# Side-chain replacements in a minibinder against a bacterial AhpC/TSA family protein

The target is a bacterial AhpC/TSA family protein.

Target sequence: MKGGHQPVGTKQMQSKLKTGDNAPDFTFDTPWEGGLKFYQVADGMPSVIIFLRYKGCPVCQLQMVDLRRDIDILKSRGAQVFVILQSSPYTVDSWTNKEDWPFLIICDPEGSIYQLYHVSTGNPIRLIHPAVLATGIKARFRGFKHGKFEGKETQLPAAFVIDRSKTICFAHYGKNATDVPKPAVLASYI

Starting binder sequence: MSEGEKEERKRLRKEAIRLLIEAQKKAGQESEEAVEMFRRWAKGYTIEQLKLAIERLENILARQ

This is the structural model for those sequences.
């Protein structure tokens, strides 16, 4: 009997990534360049990866603007910063220019990178959490308007700090749409 | 705390709870605990917050 009976096609139940795990490599598109590889882009550098929802969401727009404002603490520690959206390259390119952002914007409309990092959807209650509603009202007050809906509406955010050896140093799976660590918190893991 | 504002908030809370139950069912994530947690949160919501919550829940339900 040959010992090659390993089940092929067995459904894999994946748990969340955690500190000490290898960060999965992936191929990605920005709005302006395609076919980039995470390990190549981040070679020799620590990385911060932030999963948001989609460009049309005012909360996500606010989070990107606030990250841009506060990014220096991450960059001063040598980190490459990536923001992943469910938005298509077309949607983001139509909204903004590459030069406006000190971080890479990754477009994952098929959700393959979300799936790879086990960044899941959640219960609808998480979109109506007090903090999410407060942030949504704040975003409207600051002039952010809701745009095109893209991807899964119940998609939750996440954030990872990854060292230069591609080992996860910090993993945060957001409990609601606003639950993304501040740059200073992320920086403390670099 | 006018009588009209109390009635409007009560109406909006009931509508938001109804929509949450429907949205959870659509997402395959029904949870009585989540509904009870929202009931507690919603007692403190302003009319503006309740309207935004309803809008978000309606968007979930509309995206077939």
């Amino acid at each position: 009997m040959k010992g090659g009976h390993q089940p092929v096609g067995t459904k894999q139940m994946q748990s969340k990534l955690k500190t000490g795990d290898n960060a999965p490599d992936f191929t990605f598109d920005t709005p302006w360049e395609g076919g980039l590889k995470f390990y190549q882009v981040a070679d020799g550098m620590p990385s911060v990866i932030i999963f948001l929802r989609y460009k049309g969401c005012p909360v996500c727009q606010l989070q990107m603007v606030d990250l841009r404002r506060d990014i220096d603490i991450l960059k001063s520690r040598g980190a490459q910063v990536f923001v992943i959206l469910q938005s298509s390259p077309y949607t983001v390119d139509s909204w903004t220019n590459k030069e406006d952002w000190p971080f890479l914007i990754i477009c994952d409309p098929e959700g393959s990178i979300y799936q790879l990092y086990h960044v899941s959807t959640g219960n609808p209650i998480r979109l109506i959490h007090p903090a999410v509603l407060a942030t949504g009202i704040k975003a409207r007050f600051r002039g952010f308007k809701h745009g095109k809906f893209e991807g899964k509406e119940t998609q939750l955010p996440a954030a990872f700090v990854i060292d230069r050896s591609k080992t996860i140093c910090f993993a945060h799976y957001g409990k609601n749409a606003t639950d993304v660590p501040k740059p200073a918190v992320l920086a403390s893991y670099i | 705390m006018s009588e009209g504002e109390k009635e409007e908030r009560k109406r909006l809370r009931k509508e938001a709870i109804r929509l949450l139950i429907e949205a959870q069912k659509k997402a395959g994530q029904e949870s009585e605990e989540a509904v009870e947690m929202f009931r507690r949160w919603a007692k403190g919501y302003t009319i503006e917050q309740l309207k935004l919550a309803i809008e978000r829940l309606e968007n979930i339900l509309a995206r077939q």

Every structure and every effect on binding described here is a computed prediction, with nothing measured.

## Design 1

What is W41M likely to do to the starting binder's affinity?

Likely nothing. Trp41, on the binder's second helix, lies against the target's Ile125, His129 and Pro130, whereas methionine keeps only Pro130. The ring's wider reach appears dispensable. The starting binder remains the reference, the best design so far and the base for further replacements.

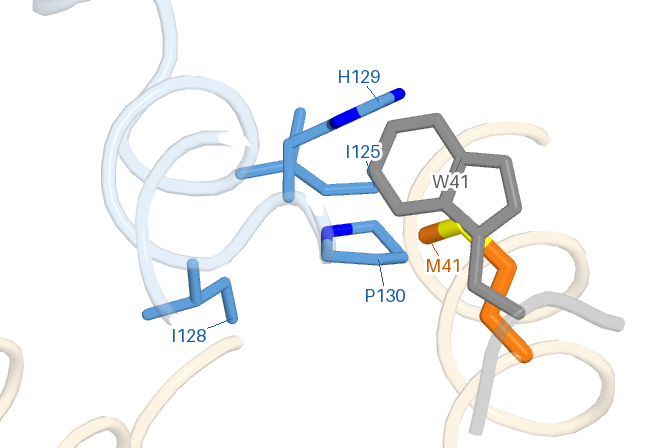
W41M, with the old side chain in gray, the new one in orange and the target's Ile125, Ile128, His129 and Pro130 in blue. These views use one predicted model apiece and draw its polar contacts as dashes; some don't hold up in repeat predictions, and the text doesn't count them.

## Design 2

If the reference acquires E55Q, which way does binding move?

Probably nowhere. Glu55, on the binder's third helix, forms a salt bridge with the target's Arg140, and glutamine offers a hydrogen bond instead. A neutral polar partner seems to serve about as well as a charged one. The reference keeps Glu55.

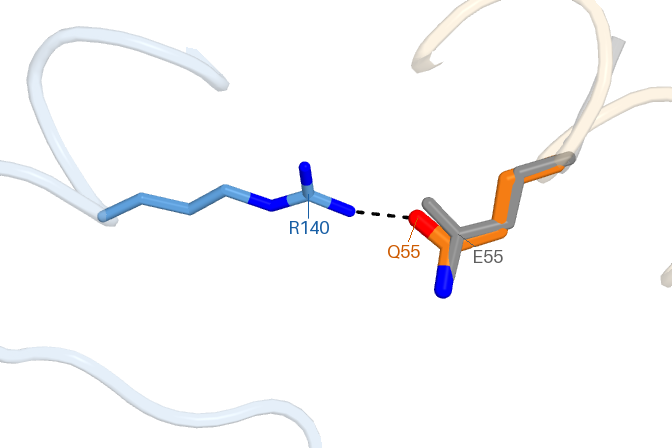
E55Q beside the target's Arg140.

## Design 3

How does predicted affinity change with F38W and I60F?

It falls sharply, and the pair is dropped. In the reference, Phe38 on the second helix touches the target's Ile128, while Ile60 on the third meets the target's Pro124, Leu127 and Glu153. The variant cannot be placed reliably on the target. Both side chains grow, so crowding is plausible, but this design cannot assign blame to either.

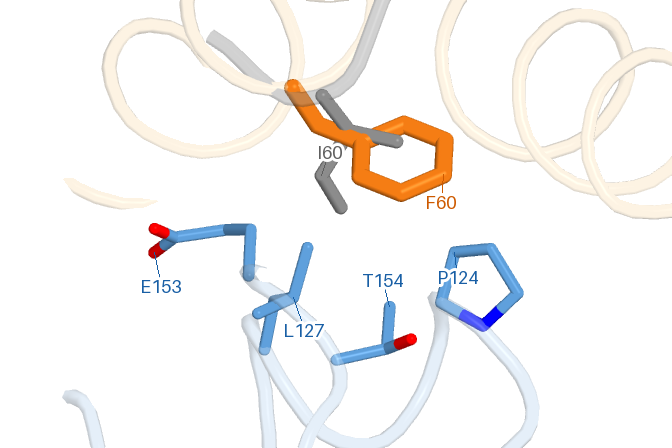
I60F among the target's Pro124, Leu127, Glu153 and Thr154.

## Design 4

How would binding shift if the binder took on A34F and N59Y?

It would probably not shift. On the binder's second helix, Phe34 keeps alanine's contact with the target's Ile125 and adds Asn123. On the third, Tyr59 keeps the target's Phe149 and adds His146. The binder's Met37 also reaches Ile125. The extra contact brings no evident benefit, and neither replacement is kept.

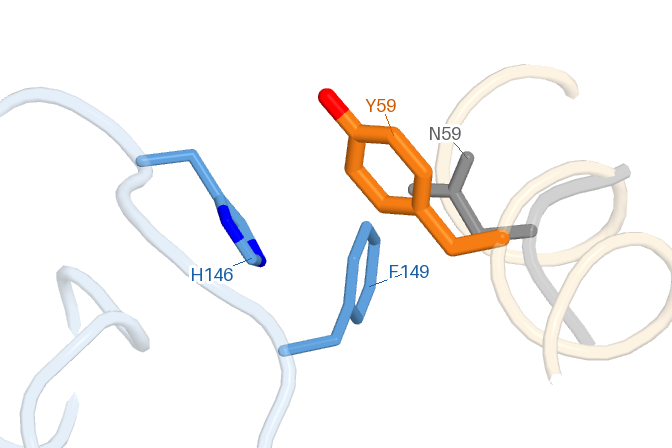
N59Y with the target's His146 and Phe149.

## Design 5

What is R56D likely to do to binding?

Likely diminish it greatly. Arg56, on the binder's third helix, only grazes the target's Val59, Leu127, Ile128, Val132, Leu133 and Gly136, and the variant has no dependable bound arrangement. Such light contacts hardly explain the loss, though a short carboxylate may tolerate these nonpolar surroundings less well than a long, flexible arginine. Arg56 stays.

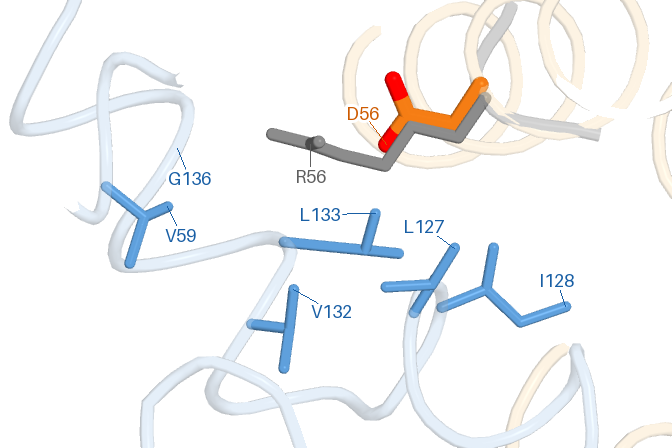
R56D laid onto the reference's pose, near the target's Val59, Leu127, Ile128, Val132, Leu133 and Gly136.

## Design 6

Supposing the reference acquires A23D, in which direction does binding go?

Steeply downward, most likely. Ala23, on the binder's first helix, rests against the target's Pro124. The variant's placement is uncertain, but pressing a larger, charged group against proline's nonpolar ring would presumably cost it water without supplying a polar partner. Ala23 is retained.

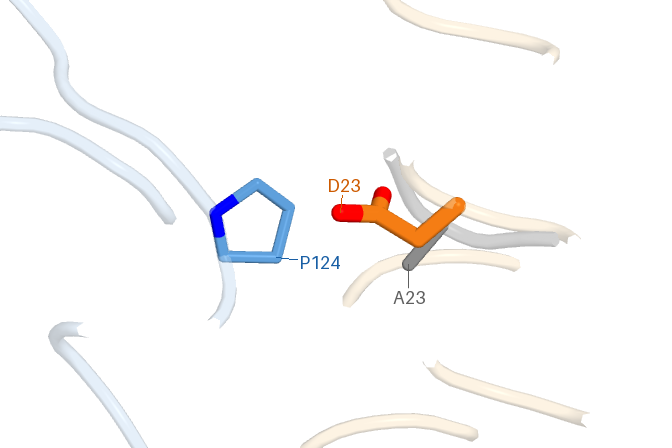
A23D superimposed on the reference's pose, beside the target's Pro124.

## Design 7

What happens to predicted affinity with E48G and L52V?

It falls. Both sit on the binder's third helix. Gly48 loses glutamate's contact with the target's Ile137, and Val52 keeps the target's Leu133 but no longer reaches Gly136. Glycine and valine also favor helices less, so lost contact or a less stable helix could be responsible. Neither is carried forward.

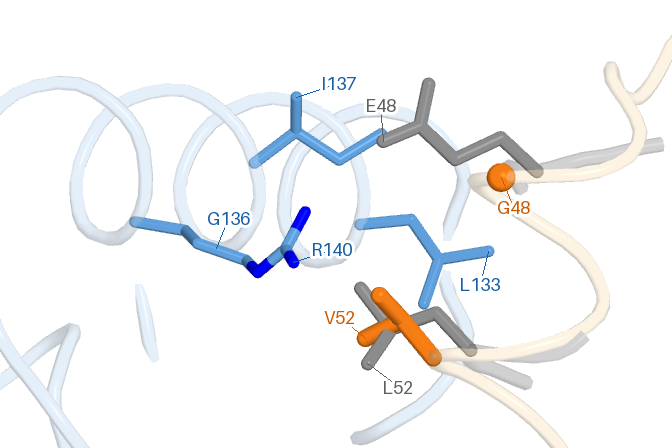
L52V and E48G with the target's Leu133, Gly136, Ile137 and Arg140.

## Design 8

How would binding respond if the binder took on A34D?

It would probably strengthen. Asp34 touches the target's Ile125 as alanine does, while the binder's loop residue Gln29 loses a hydrogen bond to the backbone of the target's Asn123. These contacts do not explain the gain. The design with Asp34 becomes the reference.

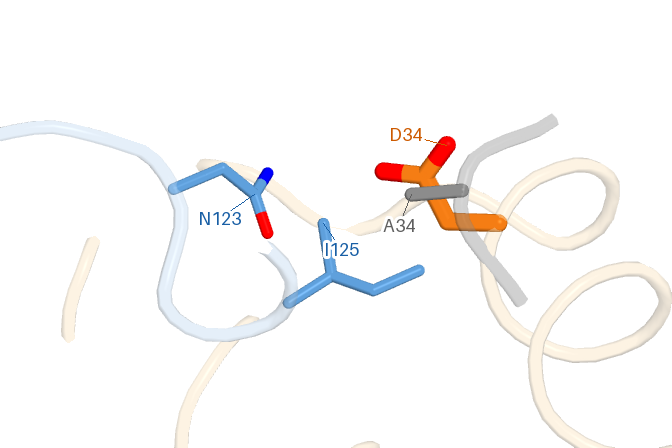
A34D near the target's Asn123 and Ile125.

## Design 9

What are Q24K and L57E likely to do to binding?

Likely diminish it severely. In the reference, Gln24 on the first helix hydrogen-bonds to the target's Asn123, and Leu57 on the third lies against the target's Ile128. No trustworthy complex emerges for the variant. Lysine may disrupt the hydrogen bond, or glutamate may put charge against a hydrophobic surface. Both are discarded.

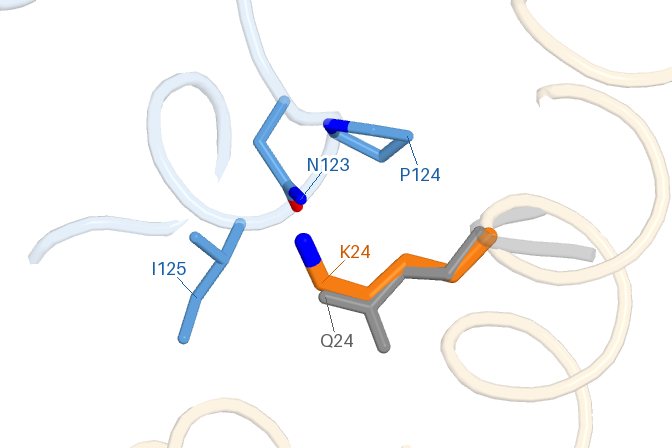
Q24K laid onto the reference's pose, with the target's Asn123, Pro124 and Ile125.

## Design 10

If the reference acquires L52P and A53Y, which way does binding move?

Far downward, most likely. On the binder's third helix, Leu52 meets the target's Leu133 and Gly136, and the binder's Ala53 fits against Ile128 and Leu133. The variant finds no convincing position. Proline could break the helix, and tyrosine could overfill alanine's space, but their effects cannot be separated. The reference stands.

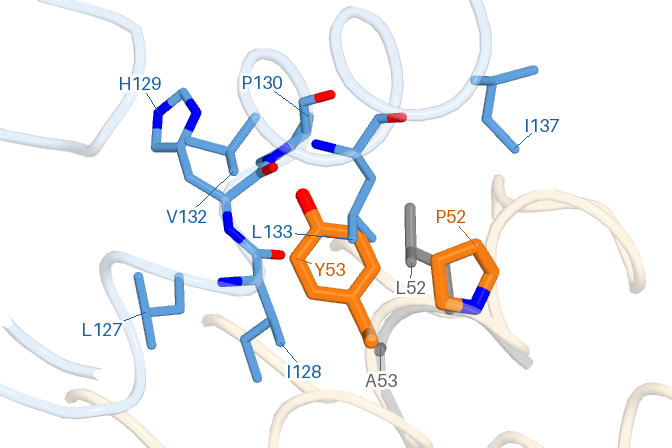
A53Y and L52P overlaid on the reference's pose, with target residues including Ile128, Val132 and Leu133.

## Design 11

How does predicted affinity change with D34Y?

It falls. Tyr34 keeps the contact with the target's Ile125 and adds Asn123. The binder's Gln29 regains its hydrogen bond to the Asn123 backbone, and its Phe38 reaches Ile125. As with Phe34 in design 4, an aromatic ring adds contacts without improving the prediction. Asp34 stays, although the contacts leave its advantage unexplained.

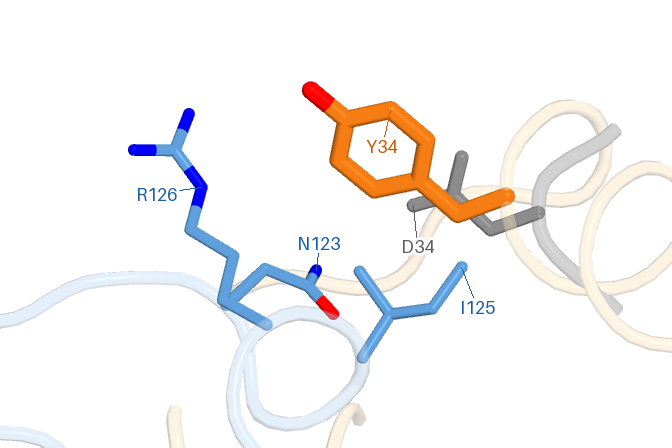
D34Y alongside the target's Asn123, Ile125 and Arg126.

## Design 12

How would binding shift if the binder took on L20F and W41M?

It would likely weaken a great deal. Leu20, on the reference's first helix, nestles against the target's Pro124, Ile125 and Ile128, while the binder's Trp41 covers Ile125, His129 and Pro130. The variant cannot be positioned with confidence. W41M alone changes little in the starting binder, so suspicion falls on the bulkier Phe20, though a joint effect is possible. Neither is kept.

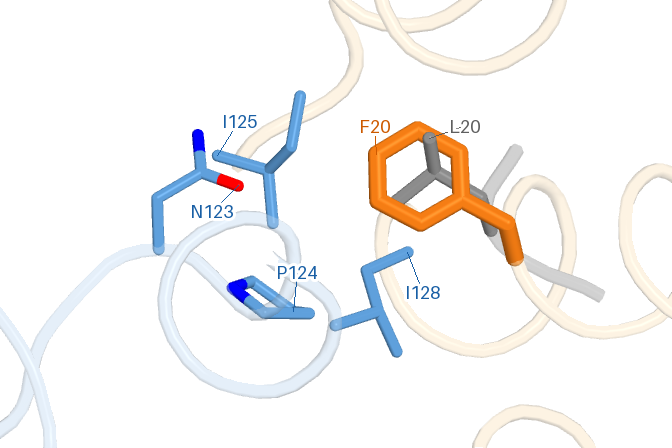
L20F with the target's Asn123, Pro124, Ile125 and Ile128.

## Design 13

What are A27Y and I60F likely to do to binding?

Likely enhance it greatly, making this design the reference. On the binder's first helix, Ala27 has no lasting target contact, whereas Tyr27 lies along the target's Gly122, Asn123 and Pro124 and hydrogen-bonds to Thr121 and the Gly122 backbone. The binder's Phe60 keeps isoleucine's target neighbors, Pro124, Leu127, Glu153 and Thr154, and may fill the space between them better.

Elsewhere, the binder's Leu20 and Gln24 lose touch with Pro124, its Gln29 stops leaning on Asn123, and its Arg56 nears the target's like-charged Arg53. Neither replacement can take sole credit, but the tolerance of Phe60 here points to F38W as the likelier problem in design 3.

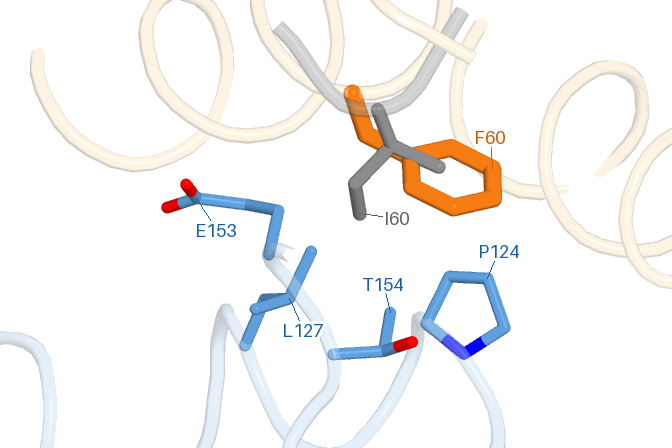
I60F surrounded by the target's Pro124, Leu127, Glu153 and Thr154.

## Design 14

Supposing the reference acquires Y27V, where does binding go?

Probably nowhere; it stays about flat. Val27 loses tyrosine's hydrogen bonds and touches only the target's Pro124. The binder's Leu20 and Gln24 return to that proline, and its Gln29 hydrogen-bonds to the backbone of the target's Asn123. Either these contacts compensate, or Phe60 supplies much of the preceding gain. The reference keeps Tyr27.

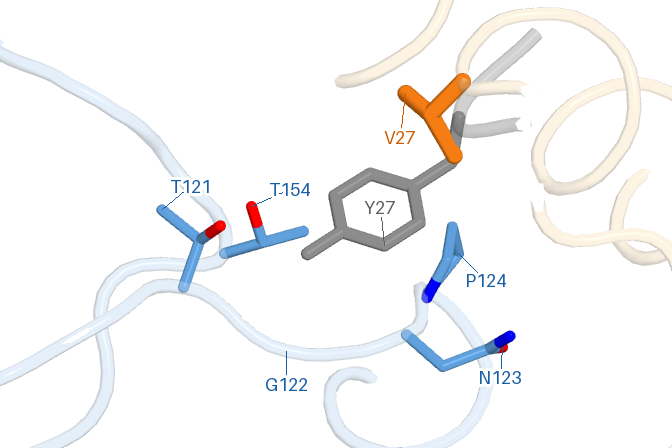
Y27V near the target's Thr121, Gly122, Asn123, Pro124 and Thr154.

## Design 15

What happens to predicted affinity with L20N and D34S?

It falls steeply, and both are rejected. Asn20 keeps the target's Ile128 but loses Ile125, which the binder's Ser34 only brushes. Nearby contacts rearrange, with the binder's Tyr27 trading its hydrogen bond to the target's Thr121 for one to the Asn123 backbone. A polar amide probably suits the isoleucines poorly, although losing Asp34 may also matter.

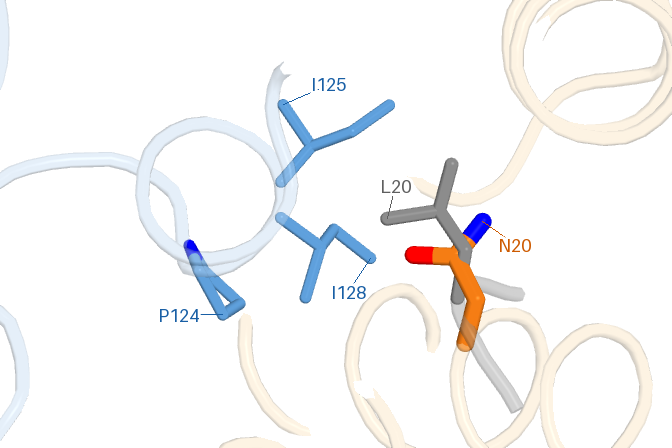
L20N beside the target's Pro124, Ile125 and Ile128.

## What does this target want from a binder?

The best overall is design 13, which carries A27Y, A34D and I60F. It has a confidently modelled interface and is predicted to bind far better than the starting binder.

Final sequence: MSEGEKEERKRLRKEAIRLLIEAQKKYGQESEEDVEMFRRWAKGYTIEQLKLAIERLENFLARQ

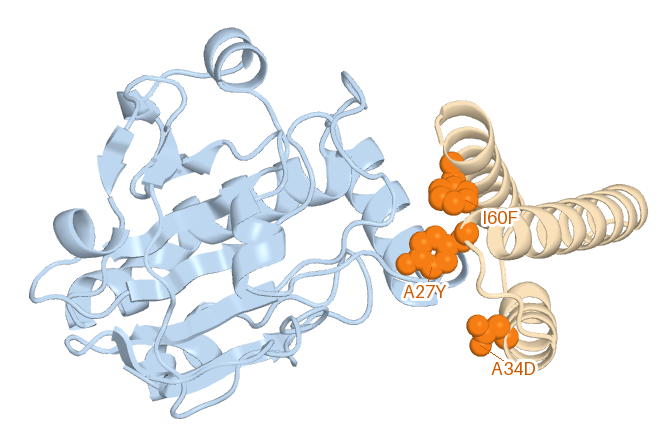
The whole final complex, with the target in pale blue, the binder in pale orange and the side chains changed from the start as orange spheres.

The predictions favor a closely fitted nonpolar face against the target's Pro124, Ile125, Leu127, Ile128 and Leu133. On the binder, that means leucines at 20, 52 and 57, small alanines at 23 and 53, and phenylalanines at 38 and 60, though most of this evidence comes from paired replacements.

They also favor aspartate at binder position 34 and arginine over aspartate at 56. There is more freedom at 27 (tyrosine or valine), 41 (tryptophan or methionine) and 55 (glutamate or glutamine).

The predictions argue against putting new charged or polar groups on the nonpolar face, adding bulk at 20, 38 or 53, and placing proline or glycine in the third helix. Extra contacts alone are no assurance of stronger predicted binding.